The target is a DUF2726 domain-containing protein, with this sequence: MLSSYGEIKIHEVLENAGLPFSEEYEFPDLCGHCNVPLRFDFCVFDDVGDIDFLIEMNGEQHYRPIKKFGGQKAFNRQRENDVKKRRYCLEHGIKLVTIPYYDEGKISYDYIMRAAGYK

The starting design is a 71-residue minibinder: MVRKLNRRENRKEKRELLKRYKRKVRDYERRGIKFVAELFKRLLKKFEKMPLEEFGKFMYERKERKFKALQ

In silico complex, binder last:
Amino acid sequence: MLSSYGEIKIHEVLENAGLPFSEEYEFPDLCGHCNVPLRFDFCVFDDVGDIDFLIEMNGEQHYRPIKKFGGQKAFNRQRENDVKKRRYCLEHGIKLVTIPYYDEGKISYDYIMRAAGYK
Amino acid sequence: MVRKLNRRENRKEKRELLKRYKRKVRDYERRGIKFVAELFKRLLKKFEKMPLEEFGKFMYERKERKFKALQ
């Protein structure tokens, strides 16, 4: 799947900041339906190689059913997966930055770092 | 609350951290993501050389900083 504009912008921000990151990050013990691993768009590492925070760039399909993305069934499954992701992060003390599609124009180093809990 | 680990616990934590770093190096080299692979190589070398007591202090202070940041 091709990266969205928001994902491209996040990539540029992280790269320009010199932050170490990986894309399409998975956890072995975090799966959705049929044992398919759930993925986060970005994982930013800290100075000891642990997760500093994760980033999700959420398209419109995360907020309402969209016919070309499978309508109501796909939306319900997406919401179930989103709940699993949020719960996993809370249980493991992992910061999860969720960026909605309507904030694509606001993406910047400051935006991301504030969302991750930095000043 | 962040608990201070004893010497045996710190040795185990260090061993597990080094295993994780070695796996990360292998995985990112295989994927061709050199920048991240080099990060973990540098970290692996750094912590392999670090005395256990220094490691324990460093990791405790790091955990405490993270705990405060979540409040």
């Amino acid at each position: 799947m091709l990266s969205s504009y928001g994902e491209i912008k996040i990539h540029e921000v992280l790269e320009n900041a010199g932050l170490p990151f990986s894309e399409e990050y998975e956890f072995p013990d975090l799966c959705g339906h049929c044992n398919v691993p759930l993925r986060f768009d970005f994982c930013v590492f800290d100075d000891v190689g642990d997760i500093d925070f994760l980033i999700e760039m959420n398209g419109e399909q995360h907020y309402r059913p969209i016919k070309k993305f499978g309508g109501q069934k796909a939306f319900n499954r997406q919401r179930e997966n989103d709940v699993k992701k949020r719960r996993y992060c809370l249980e493991h003390g992992i910061k999860l930055v969720t960026i909605p599609y309507y904030d694509e124009g606001k993406i910047s180093y400051d935006y991301i770092m504030r969302a991750a809990g930095y000043k | 609350m962040v608990r201070k680990l004893n010497r045996r616990e710190n040795r185990k934590e260090k061993r597990e951290l080094l295993k994780r770093y070695k796996r990360k190096v292998r995985d990112y080299e295989r994927r061709g993501i050199k920048f991240v692979a080099e990060l973990f190589k540098r970290l692996l070398k750094k912590f392999e050389k670090m005395p256990l007591e220094e490691f324990g202090k460093f990791m405790y202070e790091r955990k405490e900083r993270k705990f405060k940041a979540l409040q």

The site consists mostly of loops. In one, target Val48 and Gly49 lie among the acidic Asp46, Asp47 and Asp50. Nearby are Pro20 and Tyr25, also in loops, and the strand residues Ser22 and Phe45.

The binder meets this surface with three helices. Its Tyr21, Phe47, Phe58 and Arg62 gather around target Val48, while its Arg20, Arg62 and Lys66 form salt bridges with the aspartates. All structures and binding changes described here are computed, not measured. Each design is compared with the incumbent, the best design up to that point.

## Design 1: Leu43Asn

I'd call Leu43Asn a predicted loser for binding the target. Leu43, on binder helix 2, only grazes target Asp47, Val48 and Gly49, yet with asparagine the binder cannot be placed reliably. A polar amide may be a poor substitute for a hydrophobic side chain beside the target's valine.

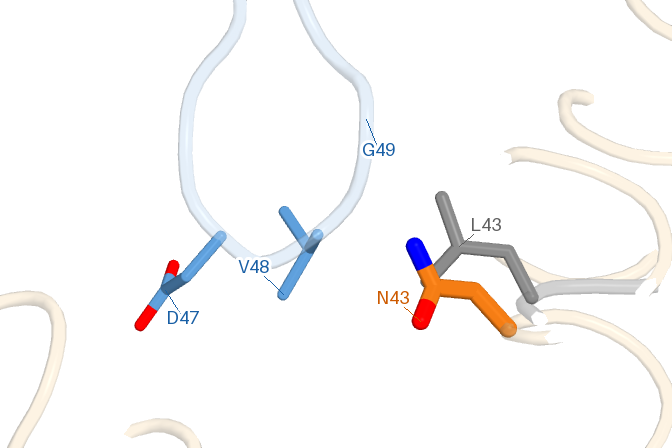
Leu43Asn, with the old side chain in gray, the new one in orange, and target Asp47, Val48 and Gly49 in blue. These views use one predicted model apiece and draw its polar contacts as dashes; the discussion ignores those that don't recur across predictions.

## Design 2: Phe40Arg and Leu70Lys

Predicted affinity for the target after Phe40Arg and Leu70Lys: reduced. Binder Phe40, on helix 2, rests against target Phe45 and Gly49, whereas Leu70, on helix 3, has no lasting contact. The variant has no dependable binding mode. Lost aromatic packing is the likelier cause, though the pair cannot establish that.

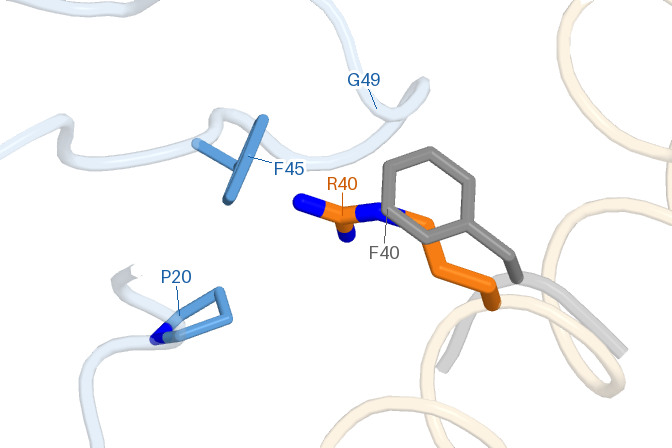
Phe40Arg, overlaid on the earlier pose, near target Pro20, Phe45 and Gly49.

## Design 3: Phe40Lys

Following Phe40Lys, the modelled complex shows impaired binding. Replacing the ring that lies on target Phe45 and Gly49 is enough by itself to leave the pose uncertain. Despite the aspartates nearby, this spot seems to need nonpolar packing more than a positive charge.

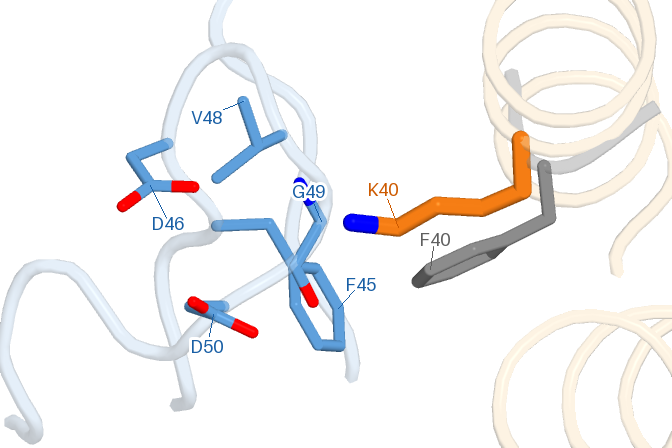
Phe40Lys, overlaid on the earlier pose, with target Phe45, Asp46, Val48, Gly49 and Asp50.

## Design 4: Tyr28Leu

For binding to the target, Tyr28Leu is predicted to be detrimental. Tyr28, on binder helix 1, lightly brushes target Ser22, Tyr25 and Phe45, and the leucine variant yields no convincing complex. A flat ring may cover this surface in a way that a shorter, branched side chain cannot.

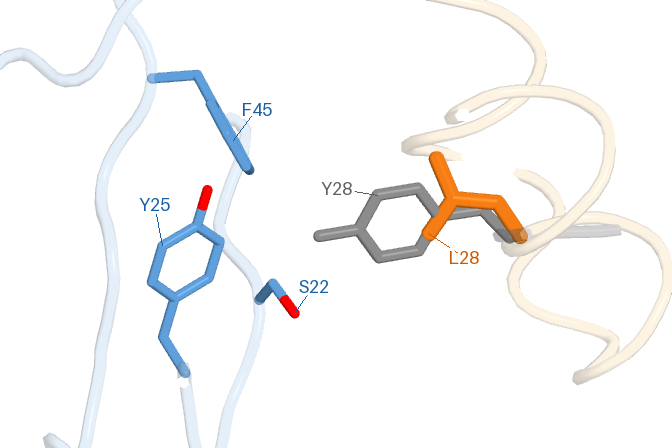
Tyr28Leu, superimposed on the earlier pose, beside target Ser22, Tyr25 and Phe45.

## Design 5: Leu43Gly

I'd call Leu43Gly a loser for predicted binding. The side chain that skims target Asp47, Val48 and Gly49 is gone, and no clear pose remains. Glycine may both leave a gap and destabilize binder helix 2.

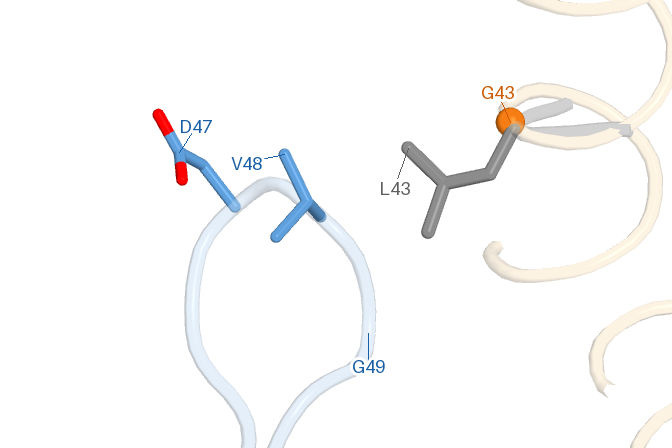
Leu43Gly, superimposed on the earlier pose, facing target Asp47, Val48 and Gly49.

## Design 6: Lys24Tyr and Lys66Asp

Computed affinity after Lys24Tyr and Lys66Asp: reduced. In the incumbent, Lys24 on helix 1 hydrogen-bonds to target Tyr25, and Lys66 on helix 3 pairs with target Asp46. The variant's placement is uncertain. Added bulk at position 24 or charge repulsion at 66 could be responsible. The starting design remains the incumbent.

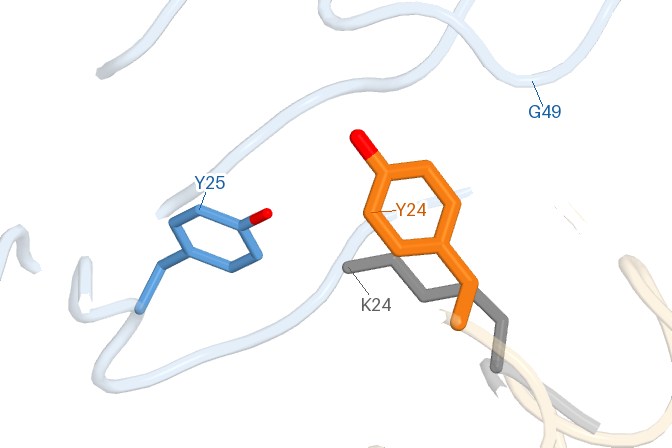
Lys24Tyr beside target Tyr25 and Gly49.

## Design 7: Phe35Lys

Following Phe35Lys, the complex shows improved predicted binding. Phe35, on binder helix 2, has no consistent partner. The lysine just reaches target His11, while binder Arg62 stops packing against target Asp50. These contacts hardly explain the gain, though lysine may suit an exposed position on an acidic target better than an unused hydrophobic ring does. This design becomes the incumbent.

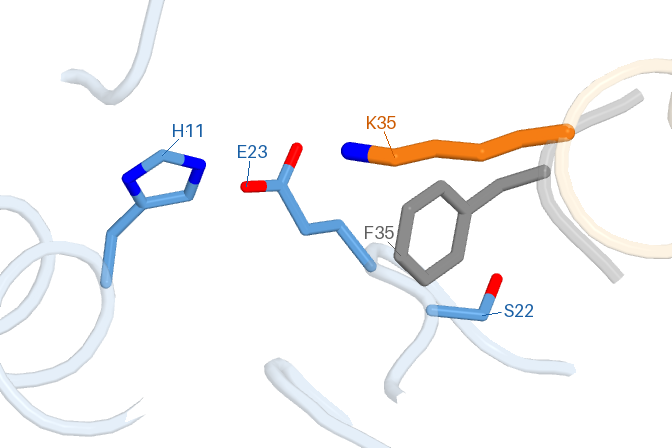
Phe35Lys, with the old binder laid onto the new pose, near target His11, Ser22 and Glu23.

## Design 8: Leu43Phe and Phe47Val

For binding to the target, Leu43Phe with Phe47Val is expected to be detrimental. Both positions are on binder helix 2 next to target Val48, which Leu43 touches lightly and Phe47 packs against. Enlarging one and shrinking the other gives no trustworthy pose, suggesting that bulk cannot simply be traded between them.

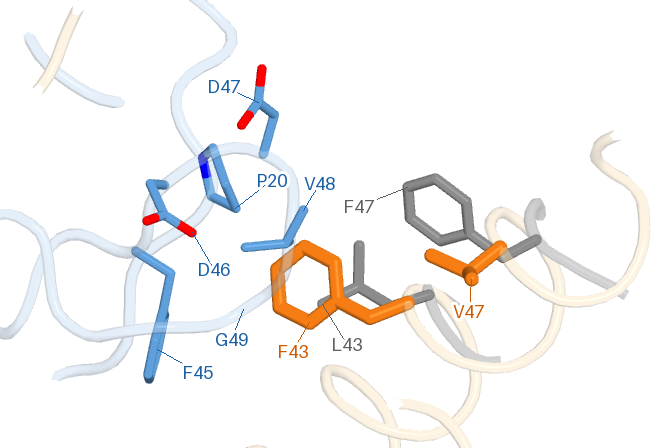
Leu43Phe and Phe47Val with target Pro20 and the stretch from Phe45 to Gly49.

## Design 9: Tyr21Phe

I'd call Tyr21Phe a predicted winner for binding the target. The ring, on binder helix 1, stays against target Val48 but gives up its hydrogen bond to that residue's backbone. Binder Arg20 now bonds to that backbone, while binder Phe40 loses its packing with target Phe45. The hydroxyl may be dispensable because another donor can stand in. Phe21 joins Lys35 in the incumbent.

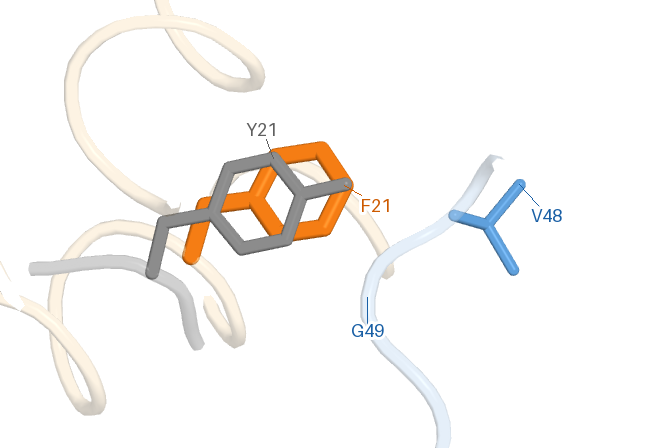
Tyr21Phe next to target Val48 and Gly49.

## Design 10: Phe21Leu and Leu39Phe

Predicted affinity after Phe21Leu and Leu39Phe: greatly improved. Binder Leu21 keeps only a faint contact with target Val48. On helix 2, Phe39 covers target Pro20 and Phe45, as the leucine does, and extends to Gly49.

Binder Tyr28 shifts its hydrogen bond from target Tyr25 to Ser22 and packs there, binder Lys24 bonds to Tyr25 again, and binder Arg20 releases the Val48 backbone. Broader packing at position 39 is a plausible cause of the gain, but neither mutation is tested alone. Both are carried forward.

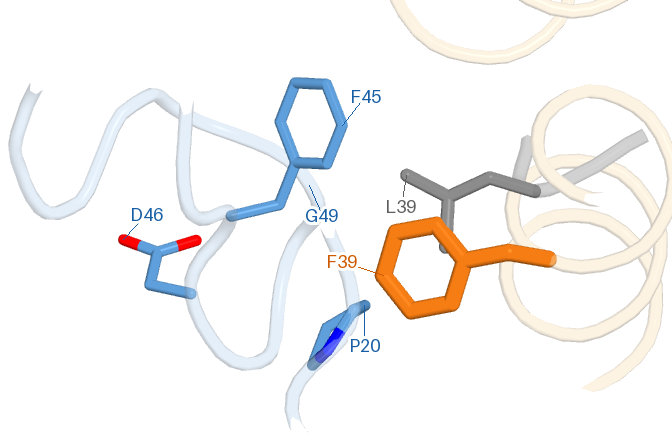
Leu39Phe with target Pro20, Phe45, Asp46 and Gly49.

## Design 11: Lys35Tyr

Following Lys35Tyr, the modelled complex binds less well. In the current incumbent, Lys35 forms a salt bridge with target Glu15. Tyrosine exchanges this for a hydrogen bond to the backbone of target Leu19. Binder Val36 also comes off target Ser22, while binder Leu43 gains packing with target Asp47. Lysine again outperforms an aromatic residue, probably helped by its charge, and is kept.

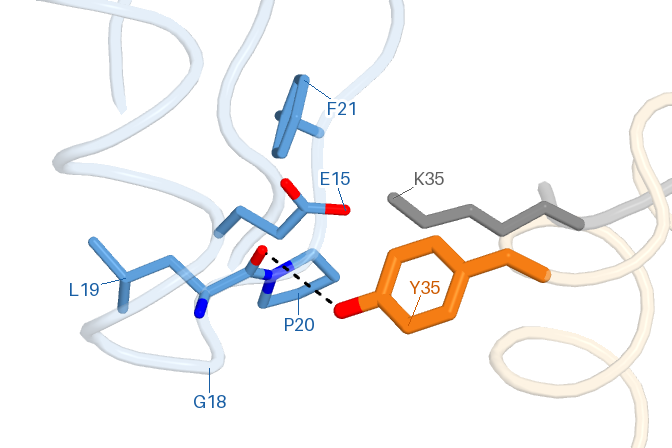
Lys35Tyr near target Glu15, Gly18, Leu19, Pro20 and Phe21.

## Design 12: Tyr28Ile and Phe39Met

For predicted binding, Tyr28Ile with Phe39Met is strongly detrimental. Binder Ile28 loses the tyrosine's hydrogen bond and packing with target Ser22. Binder Met39 holds on to target Pro20 and Phe45 but misses Gly49. Each mutation removes a broad ring from the interface, and their shares of the loss cannot be separated.

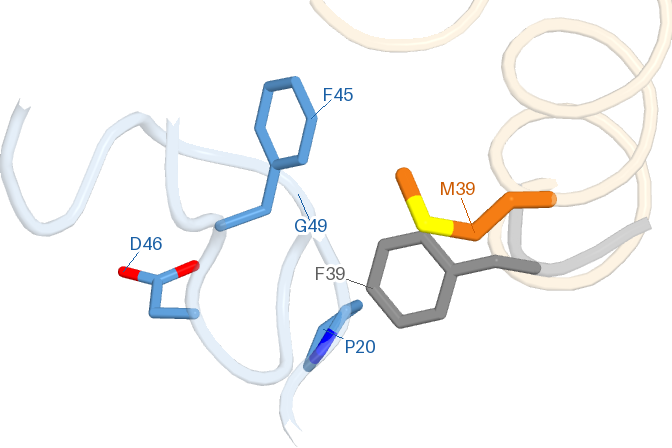
Phe39Met with target Pro20, Phe45, Asp46 and Gly49.

## Design 13: Lys66Tyr

I'd call Lys66Tyr about neutral for predicted binding. The salt bridge to target Asp46 disappears, and the tyrosine finds no steady partner. The bridge may matter little because binder Arg62 also pairs with that aspartate. The incumbent retains Lys66.

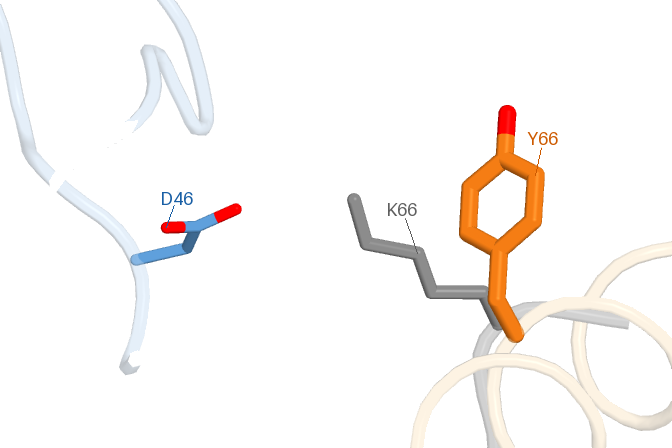
Lys66Tyr beside target Asp46.

## Design 14: Leu43Tyr

Expected affinity after Leu43Tyr: sharply reduced. The incumbent's leucine sits against target Val48. Tyrosine spreads over target Asp47, Val48 and Gly49 and hydrogen-bonds to the Asp46 backbone. Elsewhere, however, binder Lys24 loses target Tyr25, and binder Tyr28 loses target Ser22. The larger side chain may wedge helix 1 away, so its local gains come at a greater cost.

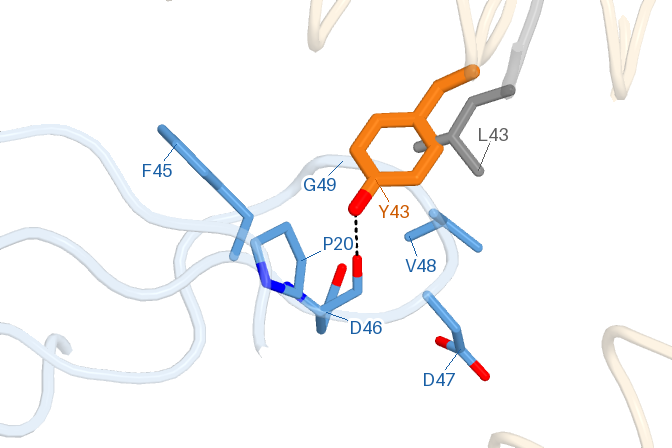
Leu43Tyr with target Pro20 and the stretch from Phe45 to Gly49.

## Design 15: Tyr28Phe

Following Tyr28Phe, the complex shows essentially unchanged computed binding. Phenylalanine still lies against target Ser22 but cannot hydrogen-bond to it. Together with the loss from Tyr28Leu, this suggests that the ring matters more than the hydroxyl. Tyr28 stays in the incumbent.

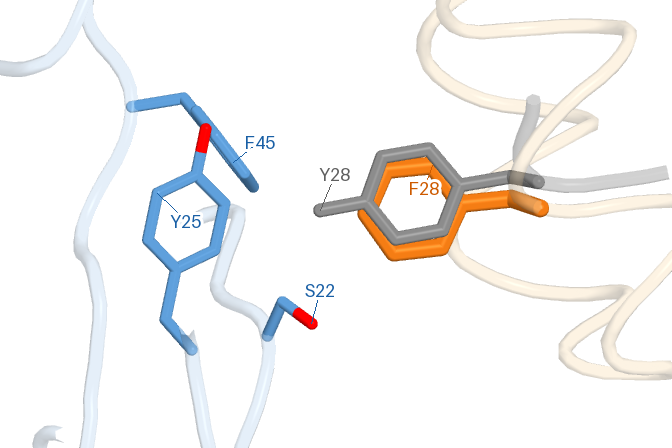
Tyr28Phe beside target Ser22, Tyr25 and Phe45.

## Design 16: Arg20Gln and Phe39Asp

For binding to the target, Arg20Gln with Phe39Asp is predicted to be highly detrimental. Gln20, on binder helix 1, forfeits the salt bridge to target Asp50. Binder Asp39 contacts target Pro20 but no longer Phe45 or Gly49. Binder Lys24 switches from target Tyr25 to the Gly49 backbone, and binder Tyr28 loses its hydrogen bond to target Ser22. A carboxylate on a nonpolar patch is probably costly, though the missing salt bridge may contribute too.

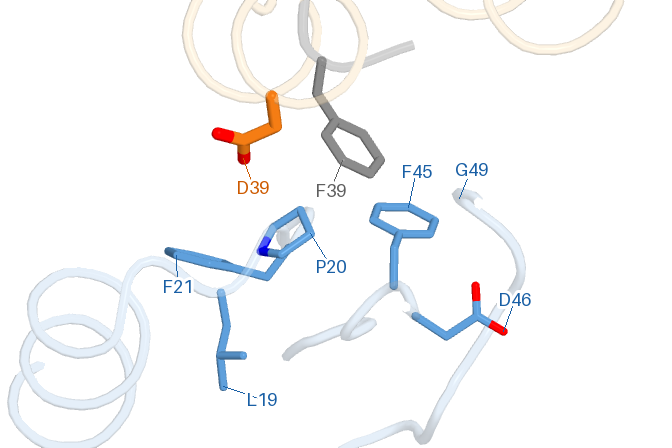
Phe39Asp among target Leu19, Pro20, Phe21, Phe45, Asp46 and Gly49.

## Design 17: Val36Phe

I'd call Val36Phe a heavy loser for predicted binding. Val36, on binder helix 2, rests on target Ser22, and phenylalanine additionally reaches target Phe21 and Phe45. But binder Tyr28 loses its hold on Ser22, and the salt bridge from binder Lys35 to target Glu15 breaks. The ring appears to crowd out its neighbours, and the incumbent stands.

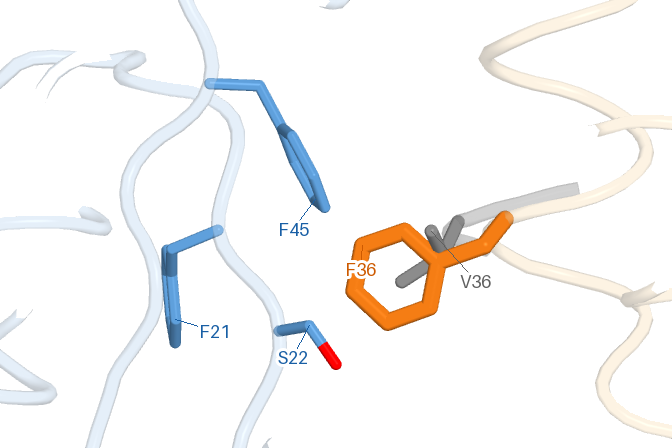
Val36Phe against target Phe21, Ser22 and Phe45.

## What the predictions favor

The best overall is design 10, which is predicted to bind far better than the start. It carries Phe35Lys, Leu39Phe and, by way of phenylalanine, Tyr21Leu.

Its sequence is: MVRKLNRRENRKEKRELLKRLKRKVRDYERRGIKKVAEFFKRLLKKFEKMPLEEFGKFMYERKERKFKALQ

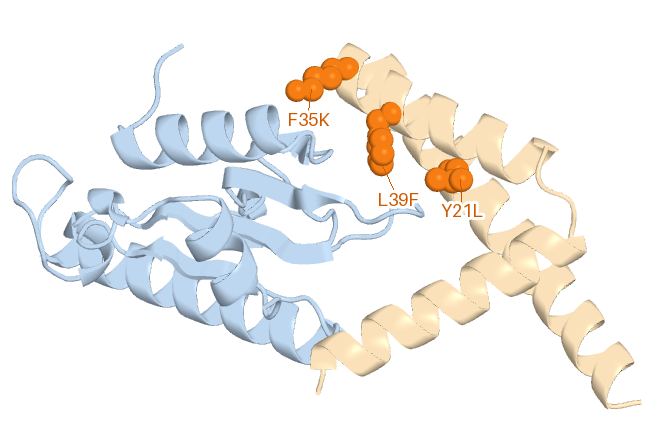
The whole final complex, with the target in pale blue, the binder in pale orange, and the side chains that differ from the start as orange spheres.

The predictions favor a closely fitted hydrophobic core. Phenylalanines at binder positions 39 and 40 cover the patch formed by target Pro20, Phe45 and Gly49, while binder Leu17, Leu43, Phe47, Phe58 and Met59 enclose target Val48. Binder position 28 does best with an aromatic ring against target Ser22, with or without a hydroxyl, and position 21 does well with a nonpolar side chain.

Around that core, they favor positive charges facing the target's acids: binder Lys35 with Glu15, Arg20 with Asp50, Arg62 with Asp46 and Asp47, and Arg65 with Asp47. Binder Lys24 adds a hydrogen bond to target Tyr25, whereas the salt bridge from binder Lys66 appears optional.

On the binder, the changes to avoid are charged residues at 40 and probably 39, an aromatic residue at 35, loss of the ring at 28, and glycine or a small polar residue at 43. Positions 36 and 43 are best left as modest aliphatic side chains, since large rings there add contacts of their own yet weaken predicted binding overall.